Target, an MmcQ/YjbR family DNA-binding protein from Weiservirinae: MSSFTANDRVAQTILDQIGVPTLMRLGAHKVTRYLDAVTFNVKLAMPGQSRGRIMLAKVTLTPADTYNVSIGYLQRKTLDWVSLTDAEGVYVDSMVEIFRRHAKLA

Starting binder, a nanobody: QVQLVESGGGLAQAGGSLRLSCAASGRTFSIISMAWFRQPPGKEREFVAAGFWAFGSTYYADSVKGRFTISRDNAKNTVYLQMNSLKPEDTAVYYCAATEDLGGLKEKNFKYWGQGTQVTVSS

The two are predicted to dock like this:
């Protein structure tokens, strides 16, 4: 039986919902598990750019059983956040489709 | 629902060292980043250092690079600022800040703030 803790349950469910093929196409790595969320790095390009960069993704399961999805990166010089995706209160199908859509472009 | 308490401030001589601590309590399970800011006398609060744990990385203001080090103790939900080679210009109230959200490392991006601890560096 797999490990069962509060910190692992939500994060593992989110990863299972996105799916290994999608995560692999995104180059997912540096997975960090939180009580209500998971973060991981992906390699994605900004709109209008062909070269990808490492971005951080965070997926949070809210108390309303919806998901918040943030994807972006930190500009090192200015310390400003550059957002690729900022979706709040979406259902699981939309959350998964966000990652599947990005994986098709990767 | 997150409380931050700074400690370790005080008086130091130029060239000396101090270590600040920031203990987090409450609903800390979703904190992804903690930072130190400082407010020098008569000036606006400015960024000093941050740990952005989701990236496994640390960031420093140019004025403190090589002299200050941010670190954390995950077991205690505590972040430290080791301040070496102190200068009179480092005199300020130092604030600990934290957030659950991905975002920049600007003052506006942090949800939770401590009350501050005074650091005074004399020549």
């Amino acid at each position: 039986m797999s490990s069962f803790t509060a910190n692992d349950r939500v994060a593992q469910t989110i990863l299972d919902q996105i799916g290994v093929p999608t995560l692999m196409r995104l180059g997912a790595h540096k997975v960090t598990r939180y009580l209500d969320a998971v973060t991981f790095n992906v390699k994605l390009a900004m709109p209008g750019q062909s070269r990808g960069r490492i971005m951080l993704a965070k997926v949070t399961l809210t108390p309303a059983d919806t998901y918040n999805v943030s994807i972006g990166y930190l500009q090192r010089k200015t310390l400003d956040w550059v957002s690729l995706t900022d979706a709040e209160g979406v259902y699981v199908d939309s959350m998964v489709e966000i990652f599947r859509r990005h994986a098709k472009l990767a | 629902q997150v409380q931050l308490v700074e400690s370790g401030g005080g008086l130091a001589q130029a060239g000396g060292s101090l270590r600040l601590s920031c203990a987090a309590s409450g609903r800390t399970f979703s904190i992804i980043s903690m930072a130190w800011f400082r407010q020098p006398p008569g000036k606006e609060r400015e960024f000093v250092a941050a740990g952005f744990w989701a990236f496994g990385s640390t960031y420093y203001a140019d004025s403190v690079k090589g002299r200050f080090t941010i670190s954390r103790d995950n077991a205690k939900n505590t972040v430290y600022l080791q301040m070496n080679s102190l200068k009179p210009e480092d005199t300020a109230v130092y604030y600990c800040a934290a957030t659950e959200d991905l975002g920049g490392l600007k003052e506006k991006n942090f949800k939770y703030w401590g009350q501050g601890t005074q650091v005074t560096v004399s020549s």

Numbering is sequential along each chain, and substitutions always refer to the binder. Everything said here about structure and binding comes from computation, not measurement.

The site spans several target strands and neighbouring loops. Initially, the binder's CDR1 meets target Y34, L35, D36 and K58, while CDR2 rests on target L56, L74 and L79. CDR3 runs from target K58 to L79, D80 and W81.

## Candidate 1

Would ordering F29S with S30N give me a better binder than the start?

Prediction: Yes, a better binder. In CDR1, S29 gives up most of the phenylalanine's packing on target L35. N30 hydrogen-bonds to the target's L35 backbone, whereas S30 bonded to target D36. The new bond may outweigh the lost packing, and both substitutions carry forward.

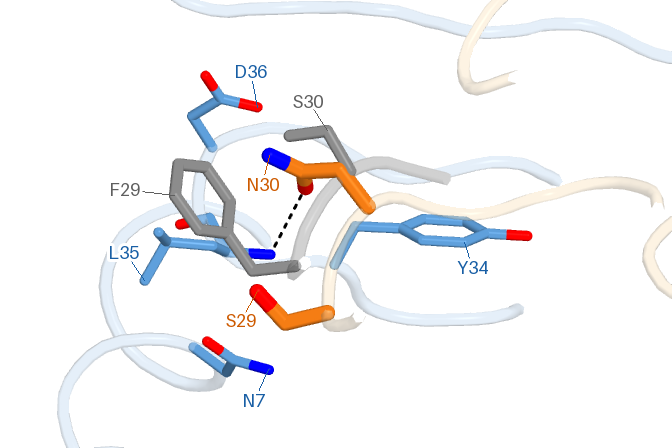
F29S and S30N beside target Y34, L35 and D36, with old side chains gray, new ones orange and target residues blue. Here and below, any dashes link polar atoms that lie close in one sampled model; some don't hold up in repeat predictions, and the text doesn't count them.

## Candidate 2

Is there any binding penalty from F55L with L102I?

Prediction: None, and no bonus either. L55 in CDR2 still rests on target L56, and I102 in CDR3 keeps leucine's contacts with target L56, K58, S70 and W81. Both remain hydrophobic, which may explain the tie. Neither is kept.

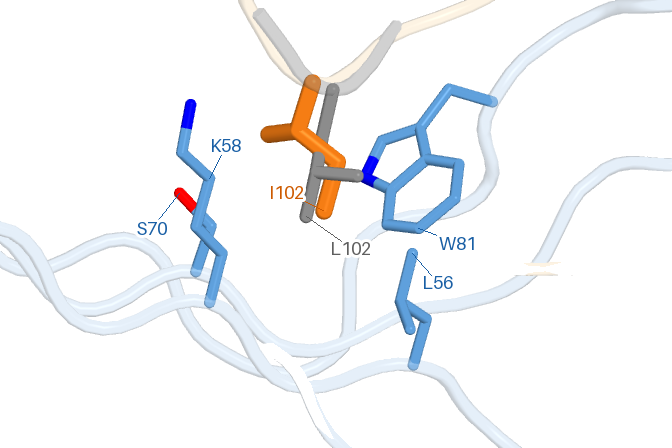
L102I among target L56, K58, S70 and W81.

## Candidate 3

Which binds more strongly, the I32F, G103K and L105R variant or the best design so far?

Prediction: The best design so far, by a wide margin. The variant yields no reliable bound structure. Previously, I32 lay against target Y34, and L105 against target L74 and L79. Added bulk and charge may suit these hydrophobic contacts poorly.

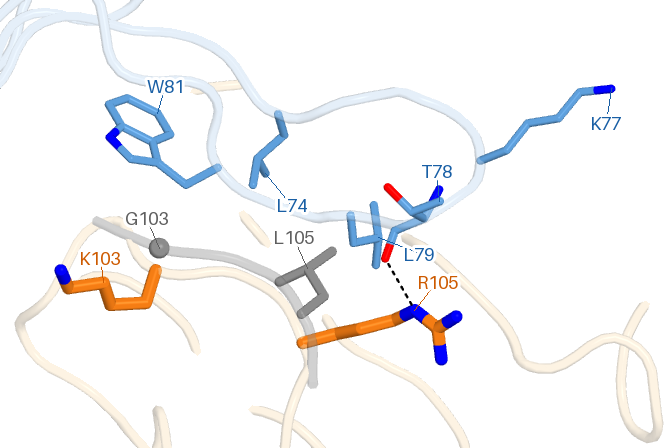
L105R and G103K near target L74, L79 and W81.

## Candidate 4

How does N30Y with F55S compare in affinity with the best design so far?

Prediction: It falls short. Y30 leans on target L35 and D36 but loses the backbone hydrogen bond. S55 trades packing on target L56 for a backbone hydrogen bond with target K30. Either loss could be responsible.

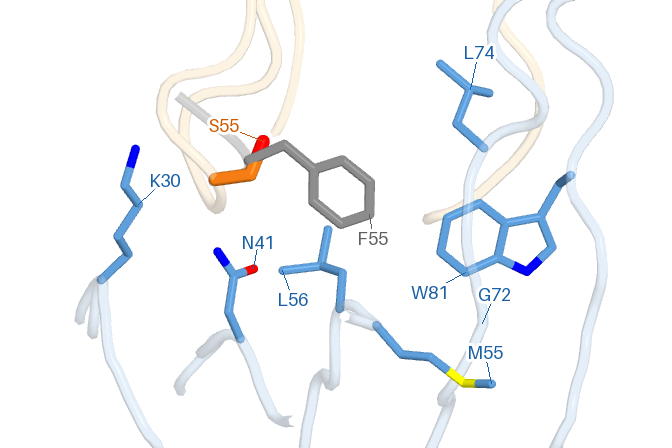
F55S with target K30 and L56.

## Candidate 5

Would F52L, A54L and K106I make a stronger or a weaker binder?

Prediction: Much weaker, it seems, and its placement on the target is uncertain. The substitutions remove an aromatic ring from beside target L56, add bulk near target Y34 and T39, and delete the charge that pairs with target D80. Their effects cannot be separated.

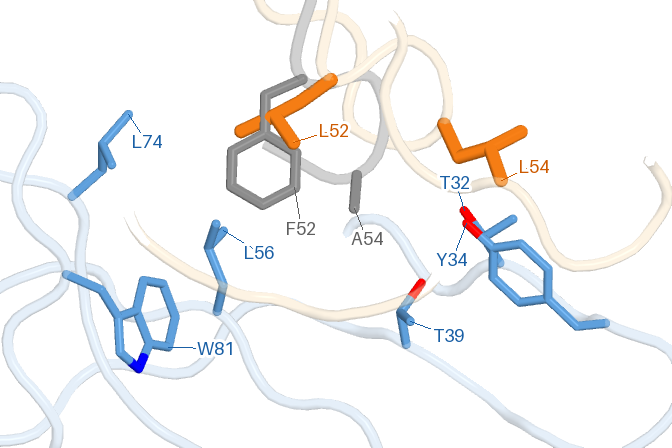
A54L and F52L near target Y34, T39 and L56.

## Candidate 6

Would S29F, I32L and L102F be worth ordering for better binding?

Prediction: No, this is a far worse binder. F29 regains packing on target L35, L32 adds target K58, and F102 adds target A57, but N30 loses its bond to the target's L35 backbone. More contact need not mean a better fit; larger rings may displace the loops.

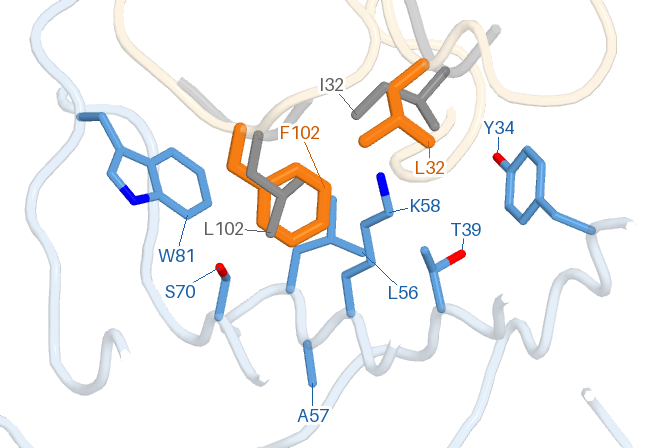
L102F and I32L with target Y34, A57, K58 and W81.

## Candidate 7

Do I31V and G103R carry a binding penalty?

Prediction: Yes, a large one. V31 only grazes target Y34, as isoleucine did. R103 brushes target W81 and E88, where glycine brushed target L74 and W81. These faint contacts do not explain the drop, though CDR3 may need glycine's flexibility.

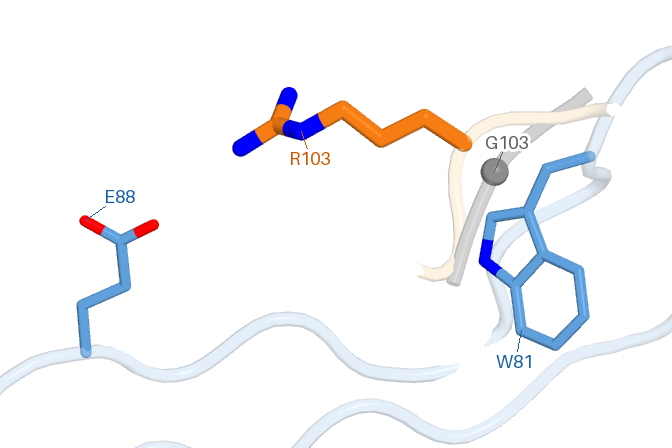
G103R near target W81 and E88.

## Candidate 8

Rank R27G, S29A and A54S together against the best design so far: which binds more strongly?

Prediction: The variant appears stronger. A29 packs on target L35, which serine hardly reached. S54 in CDR2 hydrogen-bonds to target Y34 and rests on target T32, plausibly making better use of this spot than alanine. Position 27 has no lasting contact before or after. All three carry forward.

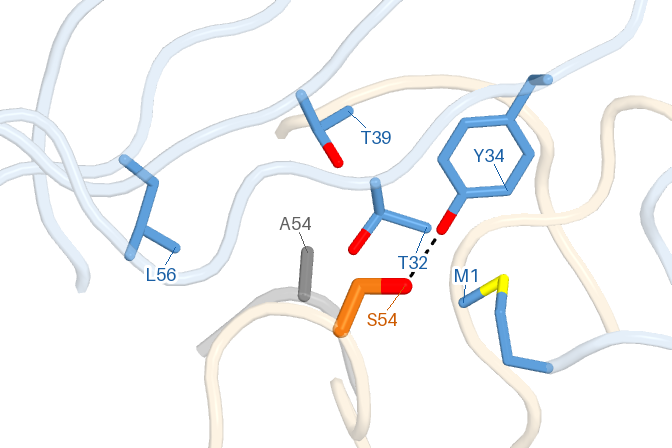
A54S beside target T32, Y34 and T39.

## Candidate 9

Where does the N30S, S54A and E100T variant stand in affinity?

Prediction: Below the best design so far. S30 loses asparagine's hydrogen bonds to target L35 and D36, and A54 cannot bond to target Y34. T100 keeps the backbone bond with target K58, so the first two are likelier causes.

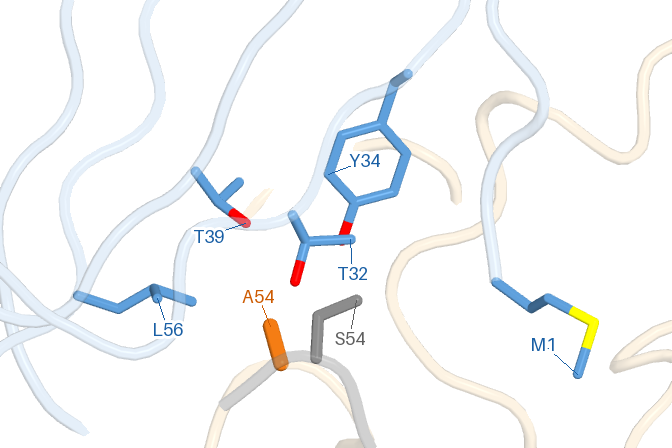
S54A beside target T32, Y34 and L56.

## Candidate 10

Would A29D with L102N strengthen or weaken binding?

Prediction: Weaken it greatly. D29 leaves target L35 for target F4. N102 hydrogen-bonds to target S70 and still touches target W81, but abandons target L56, A57 and K58. Polar groups seem poor replacements for this hydrophobic packing.

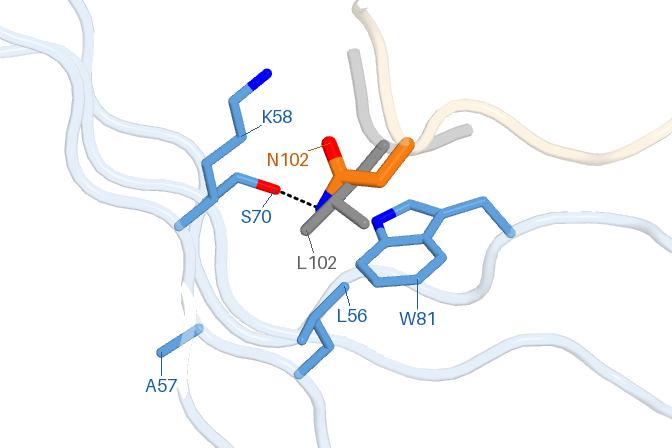
L102N among target L56, K58, S70 and W81.

## Candidate 11

Would ordering T28P with G103H get me a better binder?

Prediction: No, a worse one. P28, like threonine, has no stable contact, and H103, like glycine, only skims target L74 and W81. Elsewhere, CDR1 loses its packing on target L35 and K58, suggesting an indirect effect on loop shape.

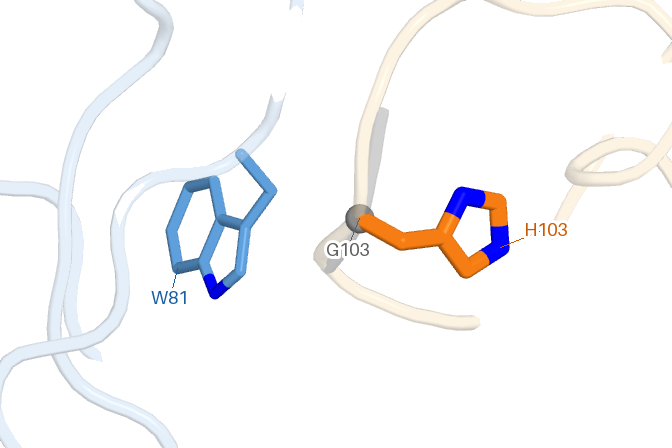
G103H beside target W81.

## Candidate 12

Is there a binding cost to T28S with N30P?

Prediction: Yes, a penalty. S28 gains only a faint touch on target L35. P30 rests on target Y34 but loses the hydrogen bonds to target L35 and D36, as expected for a residue with no donor group.

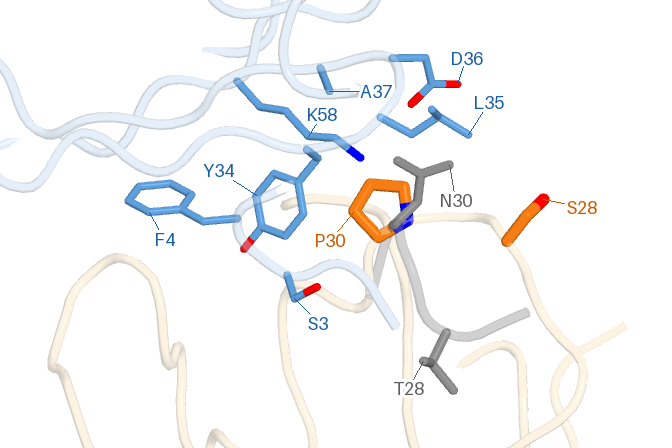
N30P and T28S near target Y34, L35 and D36.

## Candidate 13

Which ranks higher for binding, F55V with G103V or the best design so far?

Prediction: The best design so far, by a long way. Its F55 covers target T39, F40, N41 and L56, whereas V55 reaches only target L56. V103 gains nothing over glycine, and S54 loses its bond to target Y34. Branched valines may distort either loop.

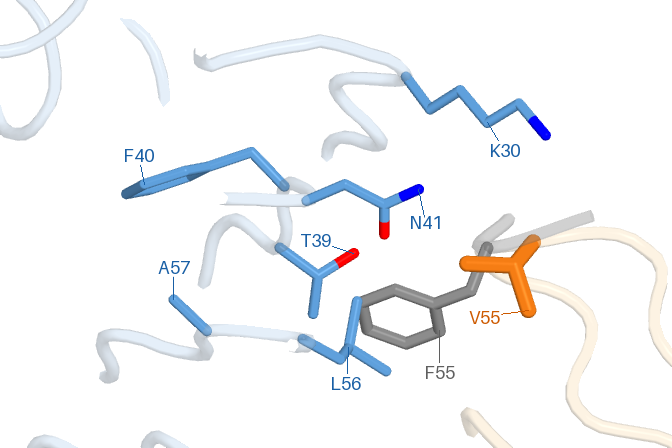
F55V with target T39, F40, N41 and L56.

## Candidate 14

How does the affinity of N30S with F55L compare with the best design so far?

Prediction: It falls far short. S30 still bonds to target D36 but loses asparagine's bonds to the target backbone. L55 keeps only target L56, and binder D101 loses a salt bridge with target K58. Leucine was tolerated in candidate 2, which casts suspicion on N30S or the combination.

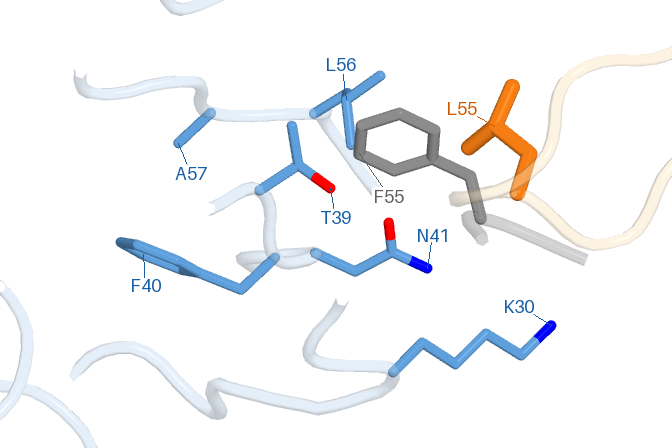
F55L near target T39, N41 and L56.

## Candidate 15

Is the A29L, F55L and G56S variant a stronger or a weaker binder?

Prediction: Weaker, it seems. L29 adds packing on target A6 and a backbone bond with target L35. However, L55 again retains only target L56, S56 loses glycine's slight touch on target K30, and S54 no longer bonds to target Y34. The CDR2 losses may outweigh the CDR1 gains.

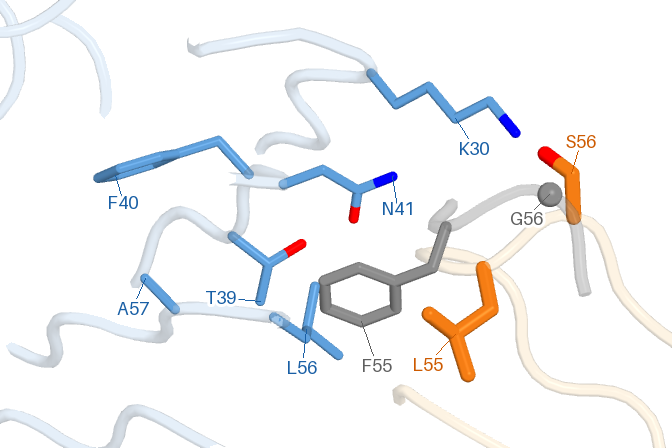
F55L and G56S near target K30, N41 and L56.

## Candidate 16

Would I get a better binder by ordering A29V with M34K?

Prediction: No, an equivalent one. V29 sits on target L35 as alanine does, and binder position 34 makes no sustained contact either way. A slightly larger hydrophobic group seems acceptable at 29. Neither substitution is kept.

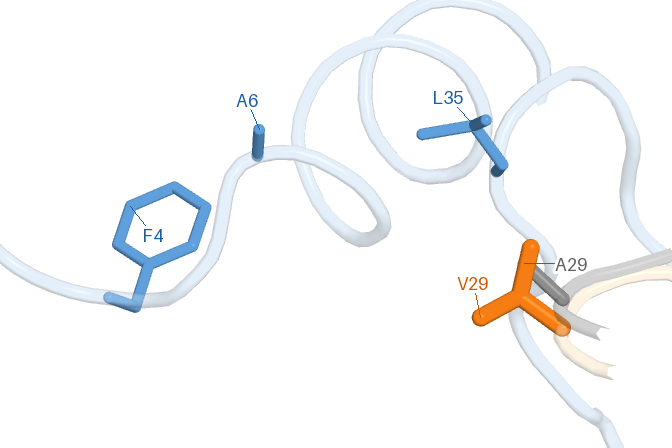
A29V near target F4, A6 and L35.

## Candidate 17

Does binding pay a penalty for F52H with F55L?

Prediction: None; it gains. H52 leaves target L74 and only brushes target L56. L55 gives up target T39, F40 and N41 but now spans target L56 and L74, while S54 adds hydrogen bonds with target Y34 and T39. Earlier F55L variants bring no gain, so the benefit may depend on histidine letting CDR2 settle differently. Both are kept.

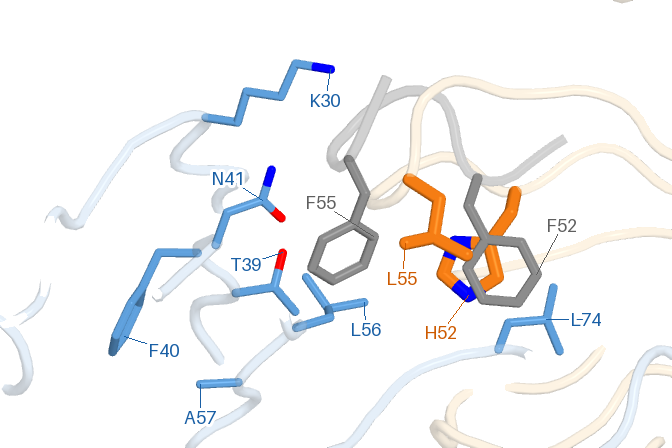
F55L and F52H near target T39, L56 and L74.

## What the target favors

Candidate 17 is the best overall and is predicted to bind far better than the start, with a confidently modelled interface. It carries R27G, F29A, S30N, F52H, A54S and F55L.

Final sequence: QVQLVESGGGLAQAGGSLRLSCAASGGTANIISMAWFRQPPGKEREFVAAGHWSLGSTYYADSVKGRFTISRDNAKNTVYLQMNSLKPEDTAVYYCAATEDLGGLKEKNFKYWGQGTQVTVSS

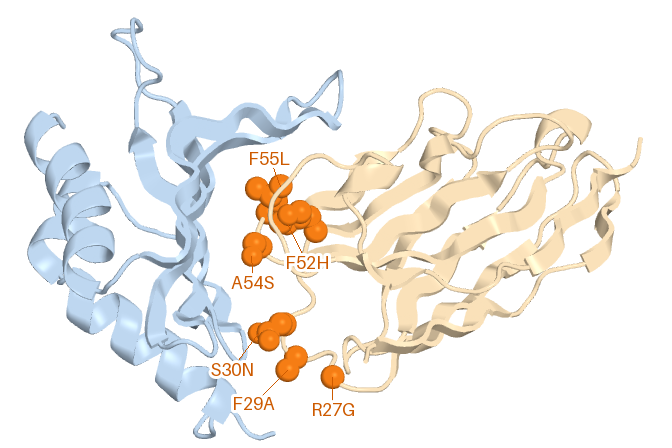
The final complex, with the target pale blue, the binder pale orange and side chains that differ from the start as orange spheres.

At the target's L35–D36 loop, the predictions favor a small hydrophobic residue at binder position 29 and asparagine at 30, whose amide can bond to the target backbone. Binder I32 covers target Y34. In CDR2, they favor serine at 54 for hydrogen bonds to target Y34 and T39, and leucine at 55, paired with H52, over target L56 and L74.

In CDR3, leucine or isoleucine at 102 suits the surface formed by target L56, K58, S70 and W81. Binder L105, Y59 and F47 cover target L79, with the first two also reaching target L74. Binder E100 and L105 supply backbone hydrogen bonds, and K106 pairs with target D80.

The predictions discourage replacing binder N30 or G103, placing aspartate at 29, or putting asparagine or phenylalanine at 102. Every candidate changes several residues at once, so these preferences remain inferences from combinations.